The target is a BolA family transcriptional regulator.

Target sequence: MSSAPNPRVALIQAALQGLAPVSLDVVDESHKHAGHEGARDGRGHFAVDIVSEVFAGLAPLARHRRVFAAVGSLMQTDIHALSIKARTPAEAGL

Starting minibinder sequence: NPALEGETPQDRLWIIRGFDAVLASALEDFTEANPGGATDRQARRLLRSLWRMARKAARDYPGIITPRVAERVVRKHERYLRAWRAAQ

Modelled complex:
Amino acid sequence: MSSAPNPRVALIQAALQGLAPVSLDVVDESHKHAGHEGARDGRGHFAVDIVSEVFAGLAPLARHRRVFAAVGSLMQTDIHALSIKARTPAEAGL
Amino acid sequence: NPALEGETPQDRLWIIRGFDAVLASALEDFTEANPGGATDRQARRLLRSLWRMARKAARDYPGIITPRVAERVVRKHERYLRAWRAAQ
């Protein structure tokens, strides 16, 4: 059980602040994929639950592209797979 | 449609990997919740859930999460589930 934040989680959280989230949860799920080929390239698997008004009017693909753009080069250096749940505050009941 | 014209092979790869990761996470949560193994009923319920997730992904990412992609990914996780159950 980690007693300190995962450095990669912290980097992803910082990058996603650019989307002005009212709620942001980033979880390192790399241990859940240890038997999968993707884990062997040294990059991690992460789940993101992000709530932001920037997603208003955007279809799921467009929301994914906004998140990919915000994390930027981390997609090449630190992230093998990114599971994204991207909602507006209204969609999240806020 | 700009969304289709702006789509890149890298975007497709990342979306498929994300879909695969969602299913992998659900499978890992299931095995962690059932450390002694699972009944047939529990396993069937998980598989129905994986297919439900695949149908949602196909609706959200038409042309990327095709029926062939969805089937390939779900069947991969079904194989892992069977192997895990056999080892219990």
């Amino acid at each position: 059980m980690s007693s300190a934040p995962n450095p990669r989680v912290a980097l992803i959280q910082a990058a996603l602040q650019g989307l002005a989230p009212v709620s942001l949860d980033v979880v390192d799920e790399s241990h859940k994929h240890a038997g999968h080929e993707g884990a062997r390239d040294g990059r991690g698997h992460f789940a993101v639950d992000i709530v932001s008004e920037v997603f208003a009017g955007l279809a799921p693909l467009a929301r994914h592209r906004r998140v990919f753009a915000a994390v930027g080069s981390l997609m090449q250096t630190d992230i093998h797979a990114l599971s994204i749940k991207a909602r507006t505050p209204a969609e999240a009941g806020l | 449609n700009p969304a289709l014209e702006g789509e890149t092979p890298q975007d497709r790869l990342w979306i498929i990997r994300g879909f695969d990761a969602v299913l992998a996470s659900a499978l890992e949560d299931f095995t962690e919740a059932n450390p002694g193994g699972a009944t047939d009923r529990q396993a069937r319920r998980l598989l129905r859930s994986l297919w439900r997730m695949a149908r949602k992904a196909a609706r959200d990412y038409p042309g990327i999460i095709t029926p062939r992609v969805a089937e390939r990914v779900v069947r991969k996780h079904e194989r892992y589930l069977r192997a895990w159950r056999a080892a219990q």

The structures and binding effects described here are all computed predictions, and none is an experimental measurement.

## Round 1: A21F

What happens to binding if we go with A21F? It is predicted to weaken, so the starting design remains the current lead. A21, in the binder's first helix, lightly brushes target H33, H45, A81 and S83. With phenylalanine there, the binder cannot be placed reliably on the target, which suggests too little room for a ring.

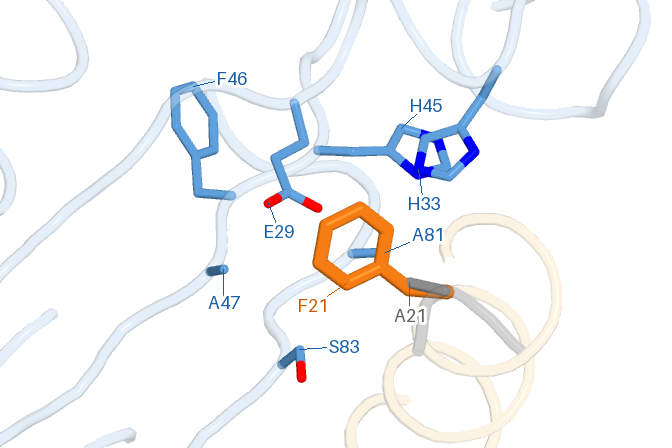
A21F is shown with the old side chain in gray, the new one in orange and target residues, including H33, H45, A81 and S83, in blue. The close-ups each come from a single predicted structure, whose polar contacts are dashed; the text follows the consensus of the predictions, so the two can differ.

## Round 2: E32R

Is it true that E32R changes binding very little? Yes, predicted binding is about the same, and the change is not kept. E32, in the binder's first helix, only grazes target H31. Arginine forms a hydrogen bond to that residue's backbone, but the bond may merely repay the cost of holding a long, flexible side chain still.

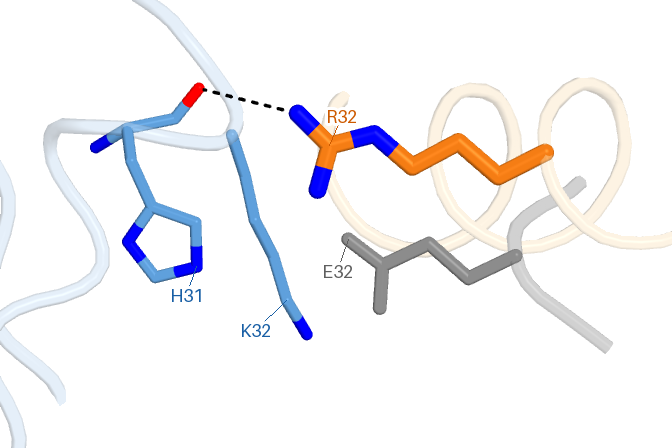
E32R is shown beside target H31 and K32.

## Round 3: G18V

If the current lead acquires G18V, which way does binding move? Downward, the prediction says, so glycine stays. G18, in the binder's first helix, just meets L82 and S83 on a target strand. Valine leaves the binder without a dependable modelled fit, probably because its branched side chain intrudes where glycine lets the two proteins come close.

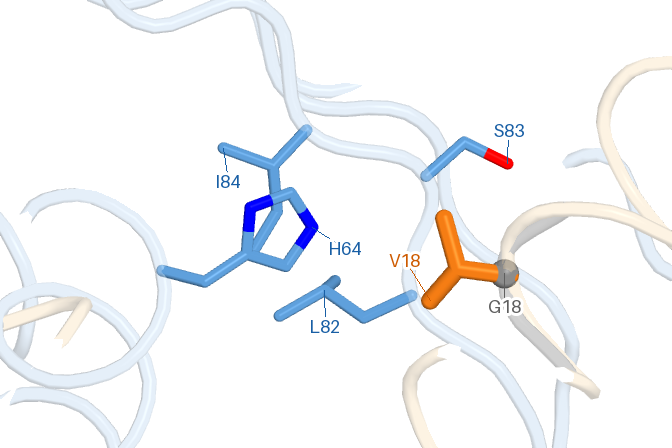
G18V is laid onto the earlier design's pose near target H64, L82, S83 and I84.

## Round 4: Y61F

Does Y61F loosen the binder's hold on the target? No, the predicted hold becomes far firmer, and this variant is now the current lead. Binder Y61 sits in a loop, rests against target P60, L61 and H64, and hydrogen-bonds to H64. Phenylalanine keeps the packing and gives up the bond. A plausible reading is that the hydroxyl costs more to bury in this largely nonpolar spot than its hydrogen bond returns.

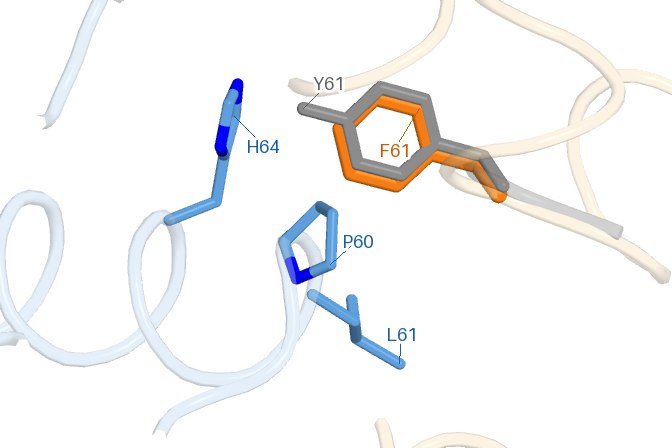
Y61F is shown with target P60, L61 and H64.

## Round 5: A21V

What does A21V do to binding? Modelled binding gets weaker, and alanine is retained. Binder A21 makes only glancing contact with target H33, H45 and A81, whereas valine presses against H33 and A81. Since phenylalanine also does worse here, the site seems to suit a small residue. Valine's lower tendency to form a helix may add to the cost.

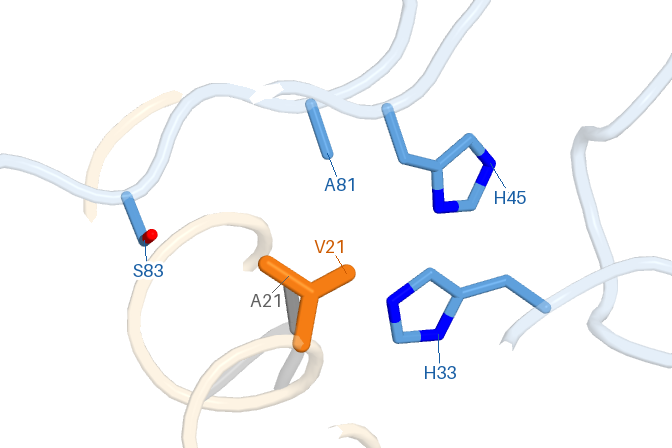
A21V is shown among target H33, H45, A81 and S83.

## Round 6: G18A

Is it fair to say that G18A makes little difference? No, predicted binding deteriorates sharply, and the change is dropped. Binder G18 lies lightly against target L82 and S83, and with alanine no trustworthy bound arrangement emerges. Alanine normally suits a helix better than glycine does, so this result, together with G18V, points to a gap too narrow for even a methyl group.

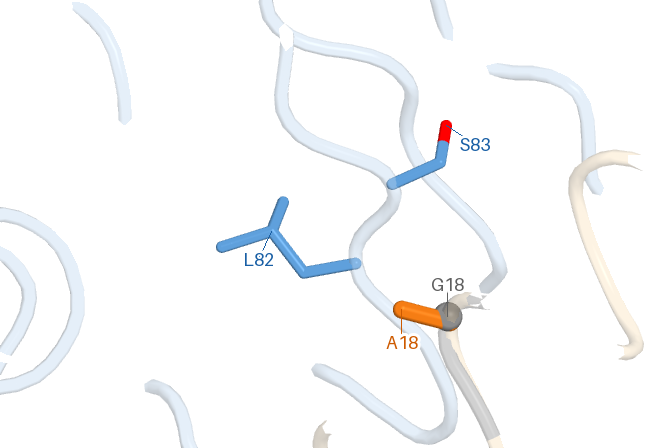
G18A is laid onto the earlier design's pose beside target L82 and S83.

## Round 7: A24S

Suppose the current lead takes on A24S: where does binding go? Probably nowhere, as the prediction stays about level and the lead is unchanged. A24, in the binder's first helix, skims target H33, and serine settles more fully against it. The site appears to accept either small side chain, with no clear reward for the closer contact.

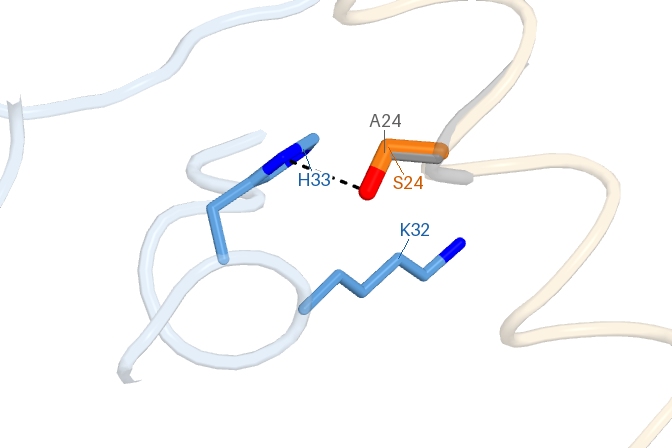
A24S is shown next to target K32 and H33.

## Round 8: W14V

Does W14V reduce how well the binder holds on? Yes, the computed hold is greatly reduced, so tryptophan stays. W14, in the binder's first helix, lies against target F68 and M75, while the valine variant has no reliable position on the target. Valine is hydrophobic too, but it is probably too short to cover the patch that tryptophan's broad rings span.

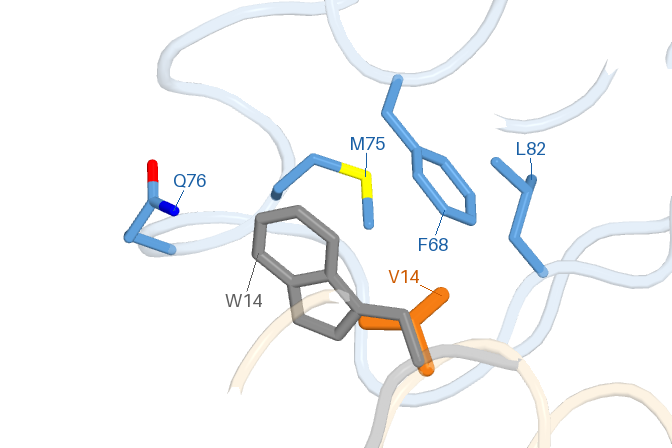
W14V is shown with target F68, M75, Q76 and L82.

## Round 9: F61H

How does binding respond to F61H? It is predicted to get much weaker, and the lead keeps phenylalanine. Binder F61 nestles against target P60, L61 and H64, but with histidine the binder's placement becomes uncertain. Histidine and tyrosine both carry polar atoms and both trail phenylalanine, which suggests that this site prefers a wholly nonpolar ring.

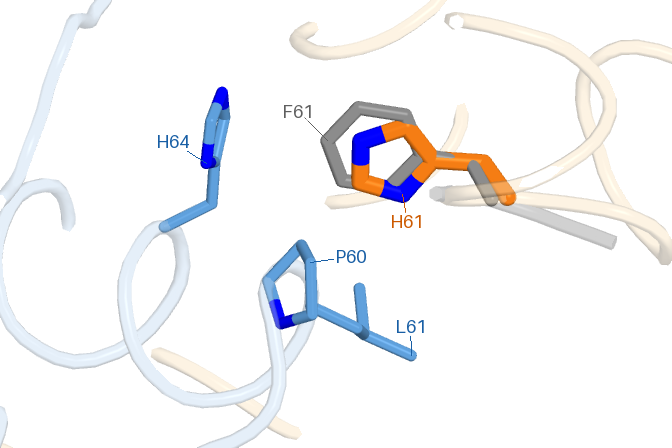
F61H is laid onto the earlier design's pose with target P60, L61 and H64.

## Round 10: W14G

Is it true that W14G leaves binding much as it is? No, modelled binding falls steeply, and the change is set aside. Where binder W14 covers target F68 and M75, glycine hardly reaches F68. Binder R17 also loses its hydrogen bond to the backbone of target H80. As with valine, lost hydrophobic bulk is the likely cause, and the tryptophan may also help keep nearby contacts in place.

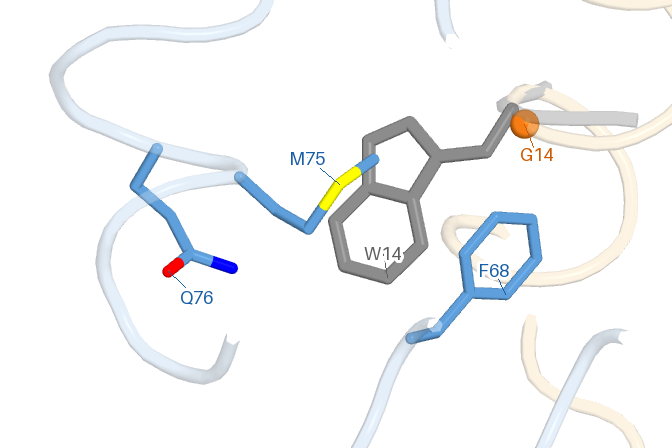
W14G is shown near target F68, M75 and Q76.

## Round 11: E28Y

With E28Y added to the current lead, which direction does binding take? Upward, by prediction, and the new lead carries both Y61F and E28Y. E28, in the binder's first helix, leans on target K32, while tyrosine lies against both H31 and K32. Its flat ring plausibly offers a better surface for the histidine and for the lysine's carbon chain. K76, in the binder's third helix, also gains a salt bridge with target E37, though this round cannot separate the two effects.

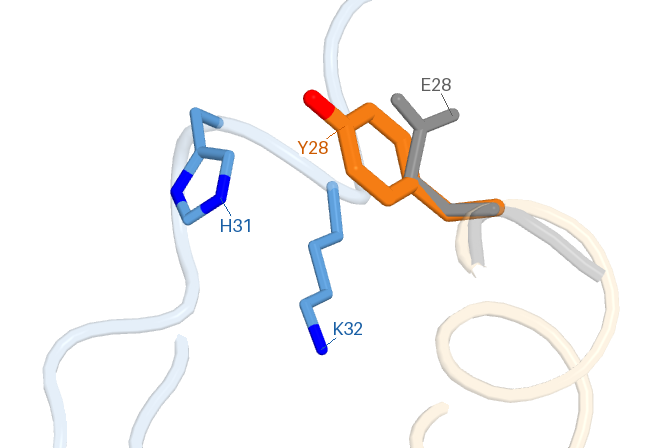
E28Y is shown beside target H31 and K32.

## Round 12: I15T

Does I15T weaken the binder's grip? Yes, the grip is expected to be far weaker, so isoleucine remains. I15, in the binder's first helix, sits against target F68, and the threonine variant yields no convincing complex. Both side chains branch close to the backbone, so threonine's smaller size and polar hydroxyl are the likelier problems beside an aromatic ring.

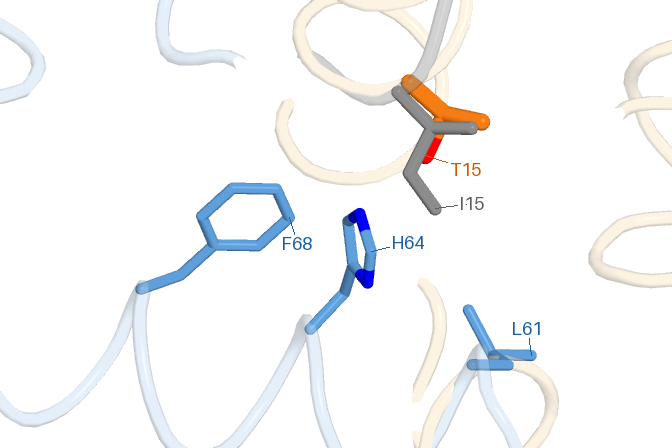
I15T is laid onto the earlier design's pose near target L61, H64 and F68.

## Round 13: E7V

What happens to binding with E7V? Very little in the prediction, and the current lead stands. E7, in a binder loop, grazes target L61. Valine makes fuller contact with that leucine, and binder I64 now meets it too, while the salt bridge from binder K76 to target E37 disappears. These gains and losses may cancel, or each may simply matter little.

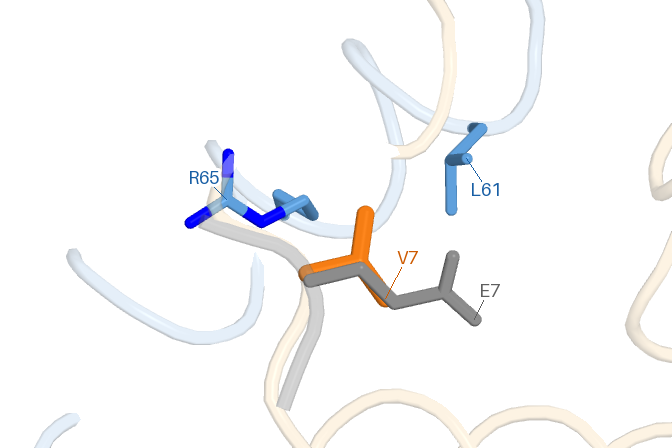
E7V is shown with target L61 and R65.

## Round 14: Y28S

Can we say that Y28S hardly affects binding? No, computed binding deteriorates, and tyrosine is kept. Binder Y28 contacts target H31 and K32, but serine retains only K32, and the bridge between binder K76 and target E37 is lost. Neither serine nor glutamate packs against target H31, and both trail tyrosine, which supports the idea that the ring's reach is useful.

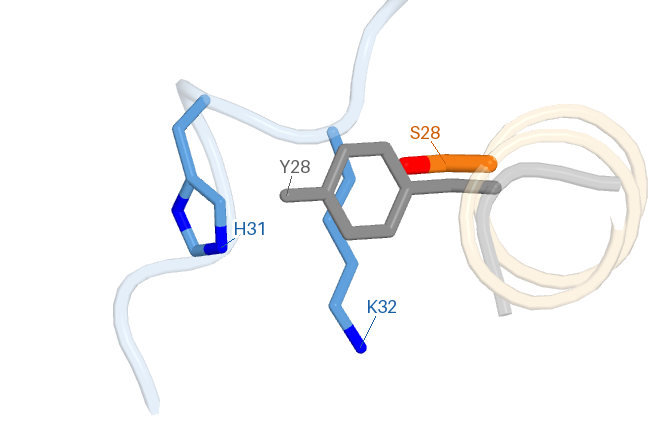
Y28S is shown next to target H31 and K32.

## Round 15: E7D

If the current lead picks up E7D, which way does binding shift? It is expected to stay roughly flat, so the change is not carried forward. Binder E7 brushes target L61, whereas aspartate brushes target R65. The bridge from binder K76 to target E37 again disappears without a clear penalty, suggesting that it contributes little.

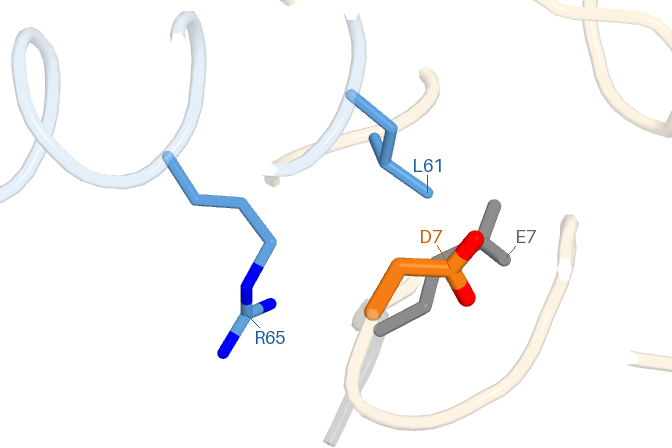
E7D is shown near target L61 and R65.

## Round 16: D29Q

Does D29Q lessen the hold on the target? Yes, the modelled hold is reduced, and aspartate stays. D29, in the binder's first helix, forms a salt bridge with target K32, which neutral glutamine scarcely contacts. Binder S25 also loses its hydrogen bond to target E29. The negative charge probably secures the lysine and helps organize the neighboring polar contacts.

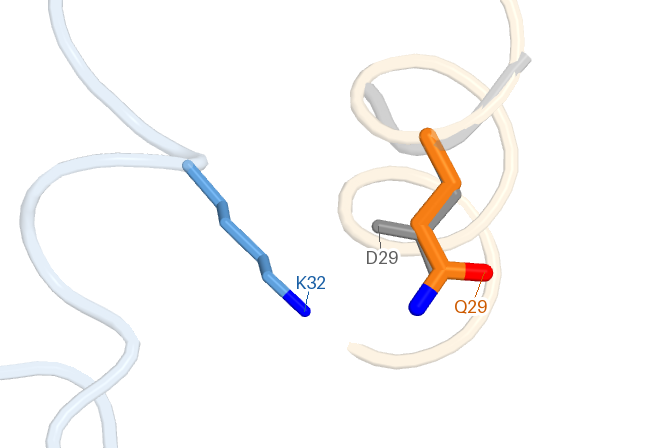
D29Q is shown beside target K32.

## Round 17: L4F

What becomes of binding if we go with L4F? It is predicted to be roughly unchanged, and the lead keeps leucine. L4, in a binder loop, makes faint contact with target L61. With phenylalanine, this position forms a backbone hydrogen bond to target R65, while binder K76 loses its bridge to target E37. The new bond does not involve the ring, which may be why the extra bulk brings no clear benefit.

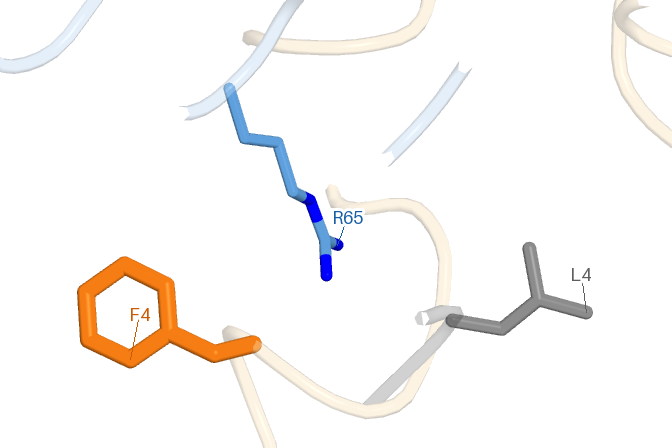
L4F is shown near target R65, with the old binder laid onto the new pose.

## What this target wants from a binder

The best design overall carries Y61F and E28Y. It is predicted to bind far better than the starting design, and its interface is modelled with confidence.

Final sequence: NPALEGETPQDRLWIIRGFDAVLASALYDFTEANPGGATDRQARRLLRSLWRMARKAARDFPGIITPRVAERVVRKHERYLRAWRAAQ

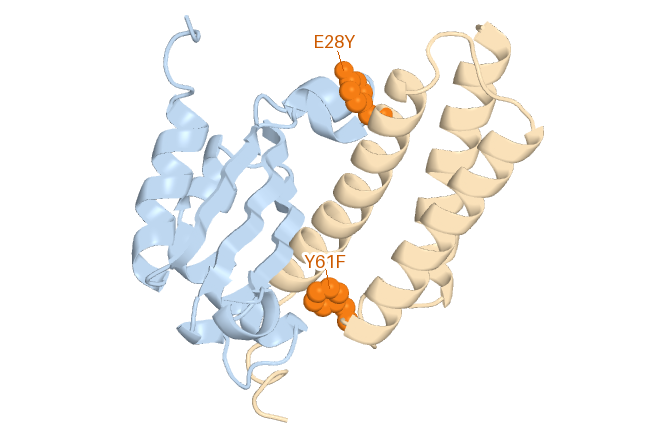
The whole final complex is shown with the target in pale blue, the binder in pale orange and the side chains changed by E28Y and Y61F as orange spheres.

The predictions favor nonpolar side chains against the target's hydrophobic helical surface. Binder W14 supplies broad rings for target F68 and M75, binder I15 adds packing against F68, and binder F61 covers target P60, L61 and H64. Every smaller or more polar alternative tried at these positions fares far worse.

Near the target strand holding A81, L82 and S83, the predictions favor very small residues: glycine at binder position 18 and alanine at 21. Around target H31 and K32, they favor an aromatic ring at binder position 28 and a negative charge at 29. The final model also pairs binder D11 with target R65, binder R17 with target H80, and binder S25 with target E29 and K32, although no round changes those residues.

The changes tried at binder positions 4, 7, 24 and 32 make little predicted difference, even when they add a contact. What the predictions argue against is adding bulk at 18 or 21, shrinking 14 or 28, placing polar groups at 15 or 61, and removing the charge at 29.